Substitutions in a nanobody designed against a Smittium culicis CIAO1-like protein

The starting design is a 113-residue nanobody (VHH) that lies along a strand of its target, the putative cytosolic iron-sulfur protein assembly protein CIAO1-like protein of Smittium culicis, possibly represented by just one domain. Nothing here has been made or assayed, so all structures and binding outcomes are computed predictions.

Target sequence: MCKLTEIQVLTGHEGQVWKVRWNPAGDRLLSCSGDKSIRLWAPLNPSILKQIHSPPSRKDSGWTCLFNLDNAHKRAVRHVCFEPTSGQVFASASFDGTCAIWDQNYSKGS

Starting binder sequence: DVQLVESGGGLVQPGGSLRLSCAASESIPRYEAMAWYRQGPGEQRELVAVIPIDEPNIYADSVKGRFTISRDNAKNMVYLLMSNLRPEDTAVYYCNRVYATPWGQGTQVTVSS

The two are predicted to dock like this:
């Protein structure tokens, strides 16, 4: 095994993080938690954000929470997954006995 | 089918101020990082400001200290307060979720001496 380096710790969930999933393109990360929420994470990098700088408290952060669905389910969210082709939609599963399908309304050209 | 509508642009002299507004048809601003972008004449669209979920706001160097992004989740509104405007701030300004499409019509800001 090659050398492992921790790049970033993603904070914000207020309970156990049960699952993380990459989108098909590998530029988004989905997480779900016992806090009943679903978060989407993405890098804010210079090639997309030509002239933006982080505030001092975030100067070395590459990954940012793009959304937090803190009312996605009535109980813990145990699983999430992206639709495997485009990643335009994702599904969630919860101890509340439901599955939900979520549309991010991103560009269809990906 | 969420719609984002930009408004508040206009003609202003250098050193002036404007507040741009972005009205959302749903409570998207409560749950998602929101951003203002701009596209100057003959230029590519560039990111100007981001208001994340749980993190400090992020600004392009060219506007830092002059522009302030904010939101009012109760009204489903996002704002860009622009002060000390310069001719190079002339552009069509758009609001959107970070990395999202499609784009609205935007609102024109023209700063001329």

Numbering is sequential along each chain and follows no antibody scheme. The binder's CDR1 pairs backbone to backbone with target strand residues Leu66 and Asn68. CDR2 covers target Thr64, Cys65 and Phe67 and reaches the helix around Ile52, while CDR3 sits between target Leu66, Ile48 and Tyr106. Binder Arg30, Asp54 and Glu55 form salt bridges with target Asp70, Arg39 and Arg58, respectively. Each trial makes substitutions in the best design so far and is compared with it.

Trial 1. Binder Asn57 in CDR2 grazes target Pro55. Tyr99 in CDR3 rests against target Arg28, Leu44, Ile48 and Leu66 and hydrogen-bonds to the Pro43 backbone. Carrying N57D and Y99I, the binder is predicted to bind far worse. No reliable pose emerges. Isoleucine lacks tyrosine's reach and hydroxyl, which may matter, though the new charge at 57 could also contribute.

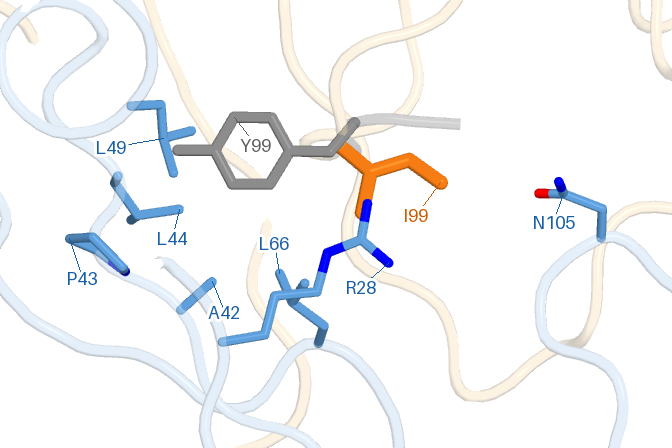
Y99I near target Arg28, Pro43, Leu44 and Leu66, with the old side chain gray, the new one orange and target residues blue. Dashes in these pictures mark polar contacts in a single prediction; the text goes by what most predictions agree on, which may be fewer bonds.

Trial 2. In CDR2, Ile53 lies on target Cys65 and Phe67, and Asp54 pairs with target Arg39. The I53V, D54W form is expected to grip the target less tightly. Its placement is uncertain. Valine offers less nonpolar surface and tryptophan cannot form the salt bridge, so either could be responsible.

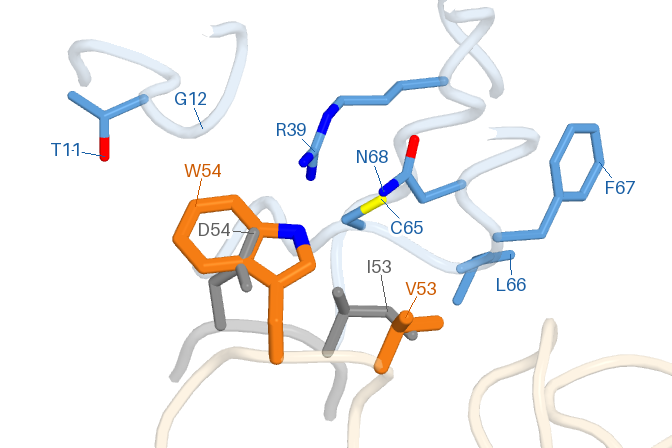
I53V and D54W near target Arg39, Cys65 and Phe67.

Trial 3. Glu55 in CDR2 pairs with target Arg58 and touches Thr64. Arg97 in CDR3 hydrogen-bonds to the target's Gln104 backbone and leans on Tyr106. If we introduce E55L and R97E, we see much looser predicted binding. The model cannot settle on a pose, perhaps because one charge is removed and another reversed.

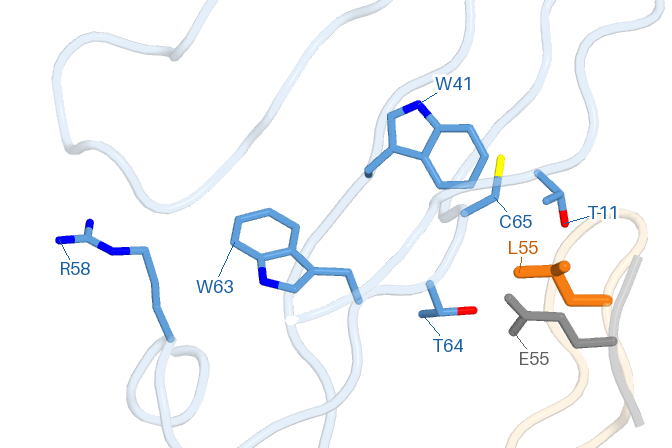
E55L near target Arg58, Trp63 and Thr64.

Trial 4. Binder Asp54 faces target Arg39, and Tyr99 bonds to the target's Pro43 backbone. With D54R and Y99F under evaluation, the result is a far looser binder in the prediction. No dependable pose is found. Arginine would likely repel Arg39, and phenylalanine has no hydroxyl to offer Pro43.

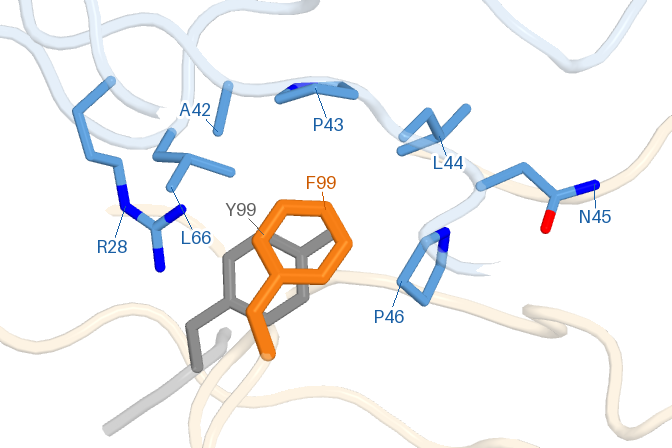
Y99F near target Arg28, Pro43, Leu44 and Leu66.

Trial 5. Ala33 in CDR1 sits against target Leu66 and pairs with its backbone, while Pro56 in CDR2 touches target Pro55. If A33Y and P56E are made, binding is likely to be much poorer. The complex is not modelled with confidence. A large ring may crowd the paired backbones, and losing proline may loosen CDR2.

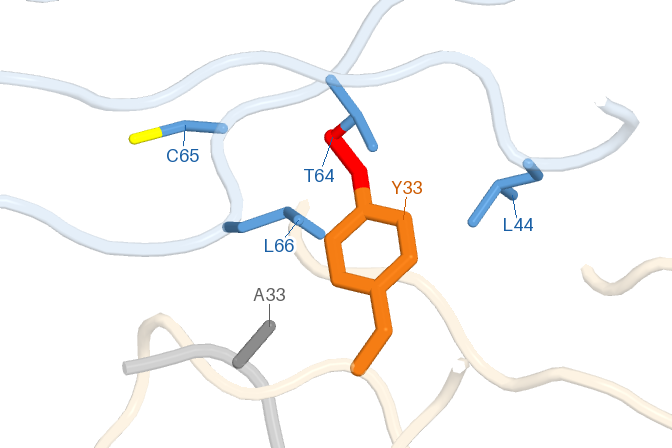
A33Y near target Thr64, Cys65 and Leu66.

Trial 6. Tyr31 in CDR1 pairs with the target's Asn68 backbone, touches Leu69 and hydrogen-bonds to Asn71. Its neighbour Glu32 lies on target Phe67. The binder is changed by Y31F and E32Q, with no net effect on predicted binding. The pose shifts. Phe31 retains only the backbone bond, Gln32 stays on Phe67, and binder Glu55 gains a hydrogen bond to target Thr64. Neither the hydroxyl at 31 nor the charge at 32 seems essential, and both are retained only because the starting design remains the best so far.

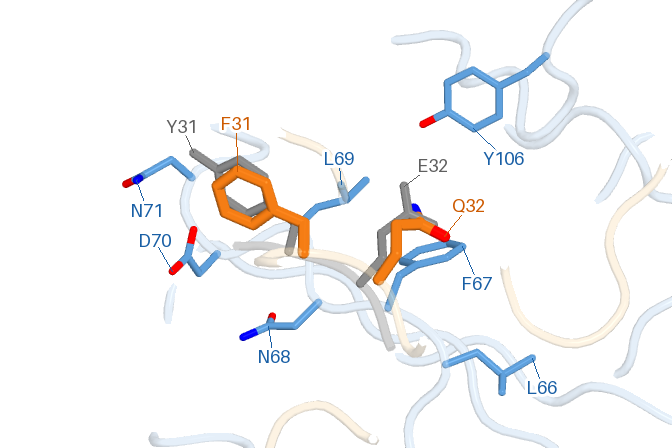
Y31F and E32Q near target Phe67, Asn68, Leu69 and Asn71.

Trial 7. Binder Tyr31 contacts target Asn68, Leu69 and Asn71, and Tyr59 in CDR2 pairs with the target's His53 backbone. Carrying Y31M and Y59R, the binder is predicted to bind like the best design so far. Met31 keeps the backbone bond and settles against Asn68 and Asp70, while Arg59 only brushes target Gln51. Binder Arg30 loses its salt bridge and Glu55 gains the Thr64 bond. Gains and losses may cancel, and neither substitution is kept.

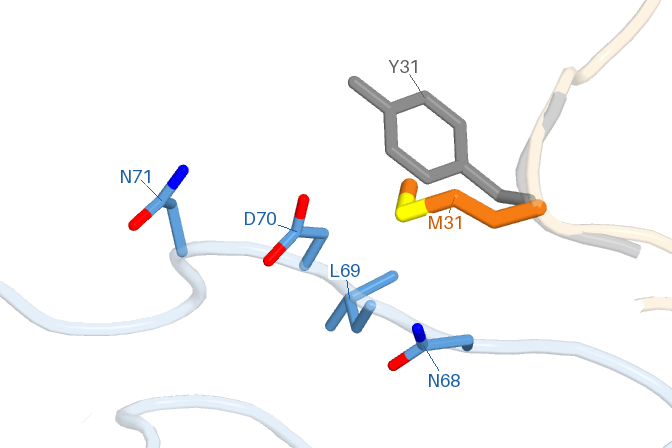
Y31M near target Asn68, Leu69, Asp70 and Asn71.

Trial 8. Binder Ile53 covers target Cys65 and Phe67, beside the salt bridge from Asp54 to target Arg39. The I53L, D54S form grips less tightly in the model. No trustworthy pose results. This third replacement of Asp54 suggests that the acid matters, but leucine's different branching could also be a poor fit.

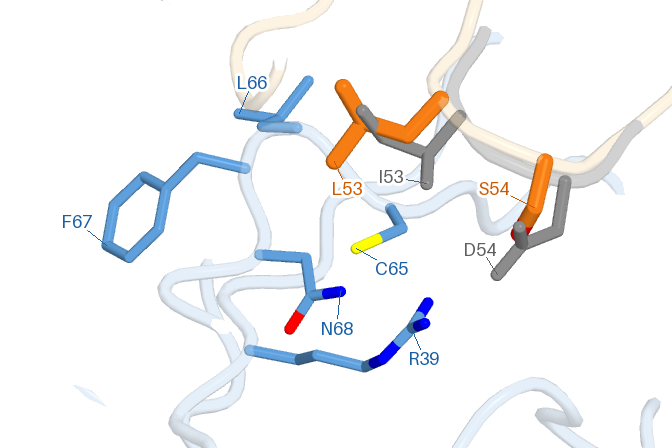
I53L and D54S near target Arg39, Cys65 and Phe67.

Trial 9. In CDR1, Tyr31 meets target Asn68, Leu69 and Asn71, and Ala33 meets Leu66. If we introduce Y31E and A33T, we see tighter predicted binding. Both backbone pairings survive, and Thr33 adds a hydrogen bond to the target's Cys65 backbone. Glu31 brings a like charge near target Asp70, and binder Arg30 loses its salt bridge. Threonine, compact and well suited to strands, is the more plausible source of the gain, although it is not tested alone. Both substitutions are carried forward.

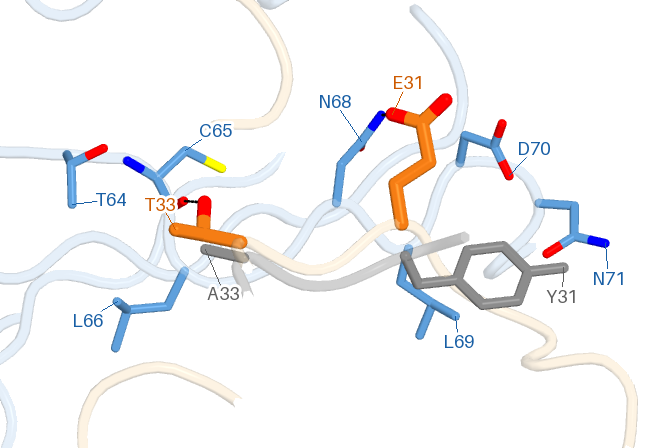
Y31E and A33T near target Cys65, Leu66, Asn68 and Asp70.

Trial 10. Binder Tyr59 now has no lasting target contact. Tyr99 lies against target Arg28, Ala42, Pro43, Ile48 and Leu66 and bonds to the backbones of Pro43, Asn45 and Ser107. Evaluating Y59W with Y99F gives a looser binder in the prediction. Trp59 finds no steady partner either. Phe99 touches Arg28, Ala42, Leu44 and Leu66 but makes none of the hydrogen bonds, which points to the missing hydroxyl as a likely cause.

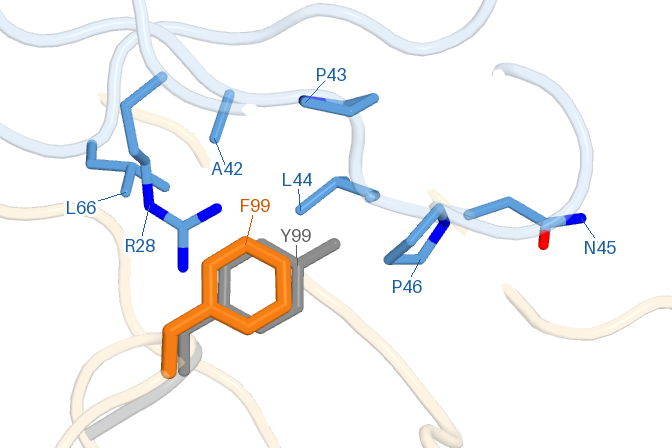
Y99F near target Ala42, Pro43, Asn45 and Leu66.

Trial 11. In CDR2, Pro52 skims target Thr64 and Tyr59 makes no consistent contact. If P52W and Y59F are made, binding is likely to be much poorer. No clear pose is obtained. The old contacts explain little, but tryptophan may be too large here, or proline may shape the loop.

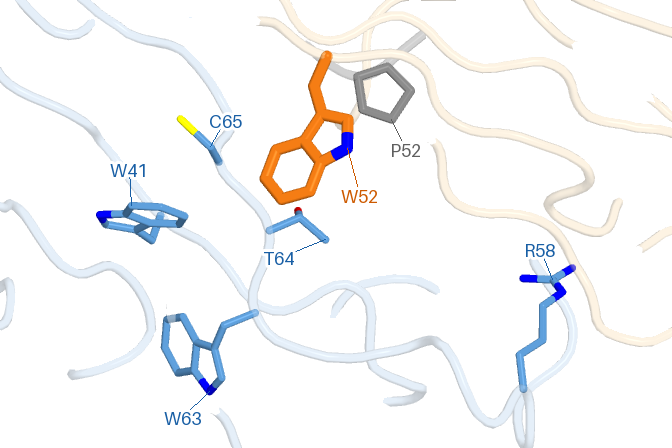
P52W near target Trp63, Thr64 and Cys65.

Trial 12. Binder Glu32 now hydrogen-bonds to target Tyr106, and Val98 in CDR3 touches target Leu66. The binder is changed by E32F and V98L, and what follows is a predicted enhancement. Phe32 lies against both Phe67 and Tyr106 of the target, and Leu98 stays on Leu66. Binder Arg30 regains its salt bridge with Asp70, while Tyr99 leaves Arg28. Larger hydrophobic side chains probably cover this nonpolar patch more fully. Both are carried forward.

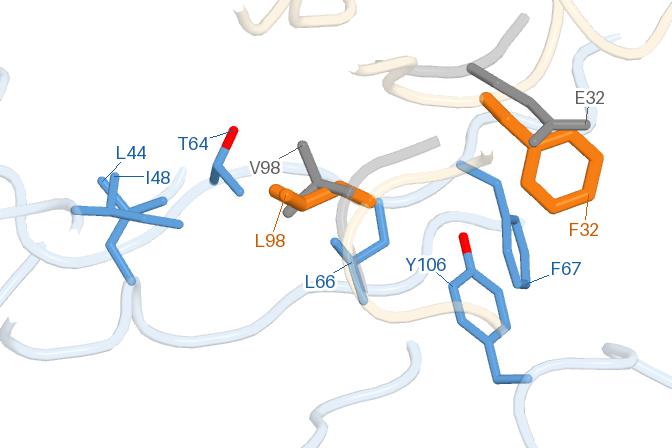
E32F and V98L near target Leu66, Phe67 and Tyr106.

Trial 13. Binder Glu31 pairs with the target's Asn68 backbone and touches Leu69, close to the like-charged Asp70. Ile58 in CDR2 rests on target Ile52. Carrying E31F and I58L, the binder is predicted to bind better. Phe31 preserves the backbone bond and lies on Leu69 and Asn71, and Leu58 keeps the Ile52 contact. Relief of repulsion may help, which would fit the lack of gain in trial 6, where phenylalanine replaced an uncharged residue. Leu58 could contribute too, and both are carried forward.

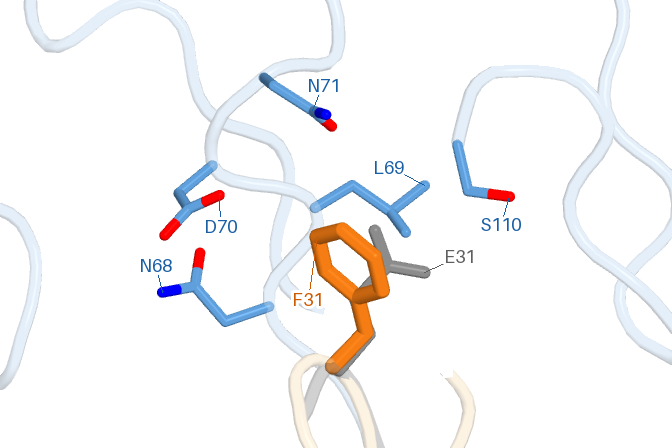
E31F near target Asn68, Leu69, Asp70 and Asn71.

Trial 14. Binder Glu55 hydrogen-bonds to target Thr64. Tyr99 sits against target Ala42, Ile48 and Leu66 and bonds to the Pro43 and Asn45 backbones. The E55D, Y99W form is expected to grip less tightly. The shorter Asp55 hardly reaches Thr64. Trp99 adds packing against Pro43 and Leu44 but loses the backbone bonds, so extra surface apparently cannot offset the polar contacts lost at the two positions.

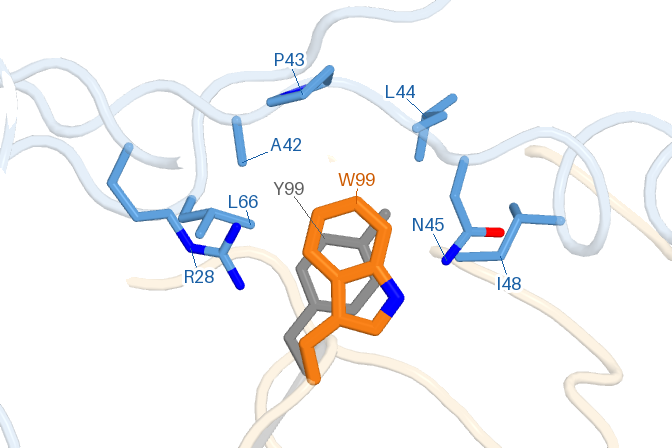
Y99W near target Ala42, Pro43, Leu44, Asn45 and Ile48.

Trial 15. Glu26 in CDR1 has no regular target partner, and Ile53 rests on target Cys65. If we introduce E26A and I53D, we see much looser predicted binding. Ala26 remains out of contact, while Asp53 leaves Cys65 and only grazes Asn68. Binder Phe31 gains packing on Asn68, but Tyr99 loses Ile48. Placing a charge at a hydrophobic contact is the likelier cause.

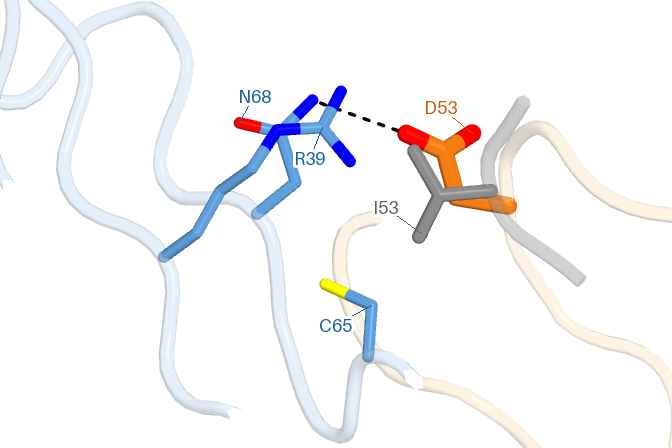
I53D near target Arg39, Cys65 and Asn68.

Trial 16. Binder Phe32 lies on target Phe67, and Ile53 on Cys65. The pair evaluated is F32Y and I53S, and the modelled result is a looser binder. Tyr32 keeps Phe67, adds Tyr106 and bonds to the target's Gln104 backbone, and framework Leu47 gains a backbone bond to target Gln51. Ser53 loses Cys65 and scarcely meets Asn68, a loss that seems to outweigh those additions.

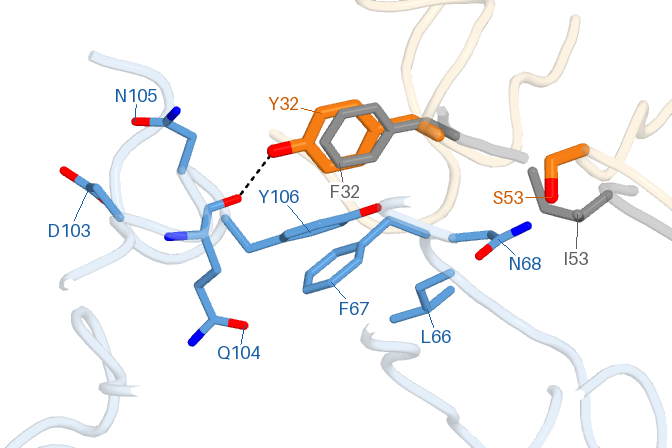
F32Y and I53S near target Phe67, Asn68, Gln104 and Tyr106.

Trial 17. Binder Phe32 contacts target Phe67, and Tyr99 bonds to the target's Pro43 and Asn45 backbones. If F32L and Y99F are made, binding is likely to be much poorer. Leu32 still touches Phe67, and binder Phe31 and Ile53 gain packing on target Asn68. Phe99 stays in its pocket without the hydrogen bonds. The drop exceeds that of trial 10, so losing the ring at 32 may add to the cost.

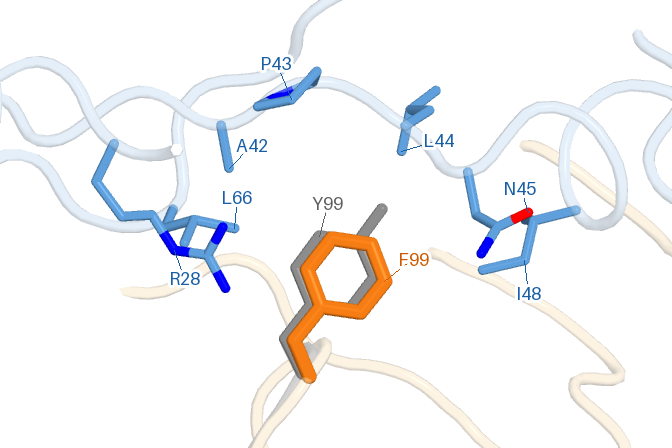
Y99F near target Pro43, Asn45, Ile48 and Leu66.

Trial 18. Binder Phe32 rests on target Phe67, and Arg97 hydrogen-bonds to the target's Asn105 backbone. The binder is changed by F32Y and R97M, with no net effect on computed binding. Tyr32 contacts Phe67 and Tyr106, and Met97 lies against Asn105 without the bond. Binder Leu47 and Tyr59 gain backbone bonds to target Gln51 and His53. Tyrosine appears tolerated at 32, which further implicates Ser53 in trial 16. Neither substitution is kept.

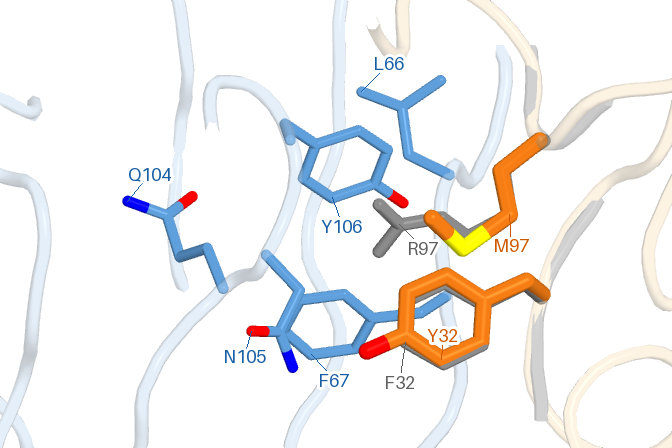
F32Y and R97M near target Phe67, Asn105 and Tyr106.

Trial 19. Binder Leu98 and Tyr99 both touch target Leu66, and Tyr99 also holds Ala42, Pro43, Asn45 and Ile48. Carrying L98N and Y99F, the binder is predicted to bind far worse. The pose shifts. Asn98 remains on Leu66, but Phe99 contacts only Leu44. Binder Phe31 leaves Asn71 and Arg97 loses its Asn105 bond, while Val2 picks up target Ser107. A polar neighbour for Leu66 together with the missing hydroxyl probably unseats CDR3.

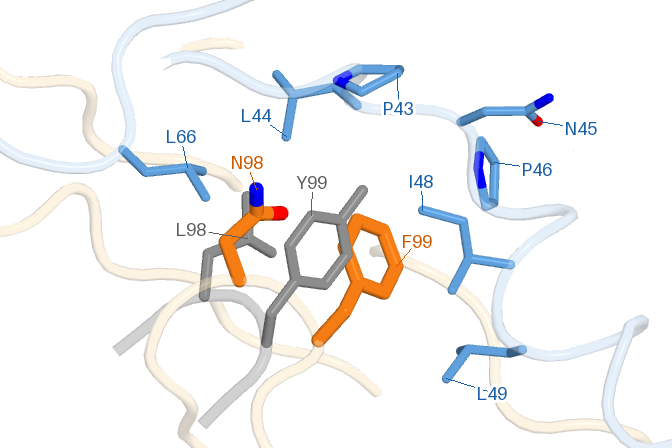
L98N and Y99F near target Pro43, Leu44, Ile48 and Leu66.

The best design overall comes from trial 13. It differs from the start by Y31F, E32F, A33T, I58L and V98L, has a confidently modelled interface, and is predicted to bind far better.

Final binder sequence: DVQLVESGGGLVQPGGSLRLSCAASESIPRFFTMAWYRQGPGEQRELVAVIPIDEPNLYADSVKGRFTISRDNAKNMVYLLMSNLRPEDTAVYYCNRLYATPWGQGTQVTVSS

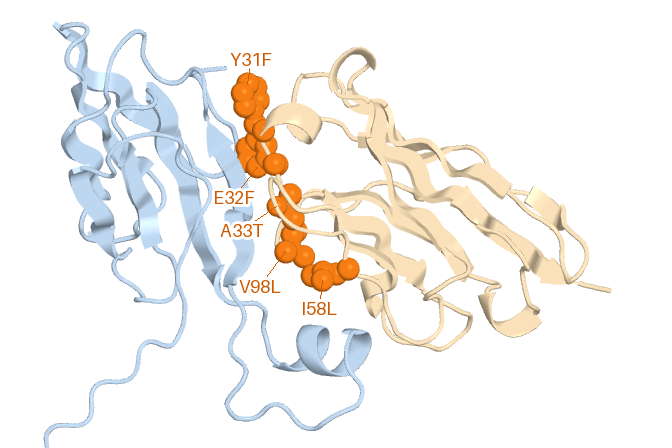
The final complex, with the target pale blue, the binder pale orange and side chains that differ from the start as orange spheres.

The predictions favor a binder that pairs its backbone with target Leu66 and Asn68 and covers the surrounding nonpolar surface. They favor a small hydrogen-bonding threonine at binder position 33, an aromatic ring at 32 against target Phe67, and leucines at 98 and 58 against Leu66 and Ile52. Position 31 accepts varied side chains, with uncharged phenylalanine favored over an acid beside target Asp70, which pairs with binder Arg30.

The predictions also favor keeping binder Tyr99, whose ring and hydroxyl suit a hydrophobic pocket lined by the target's Pro43 and Asn45 backbones, along with Ile53 on target Cys65 and Asp54 opposite Arg39. Every trial replacing one of these three lowers predicted binding, as do both that replace Glu55, the partner of target Thr64. Because substitutions always come in pairs, each preference is an inference. On that footing, the changes to avoid are losing the hydroxyl at 99, polar residues at 53 or 98, bulky rings at 33 or 52, and charge reversal at 54 or 97.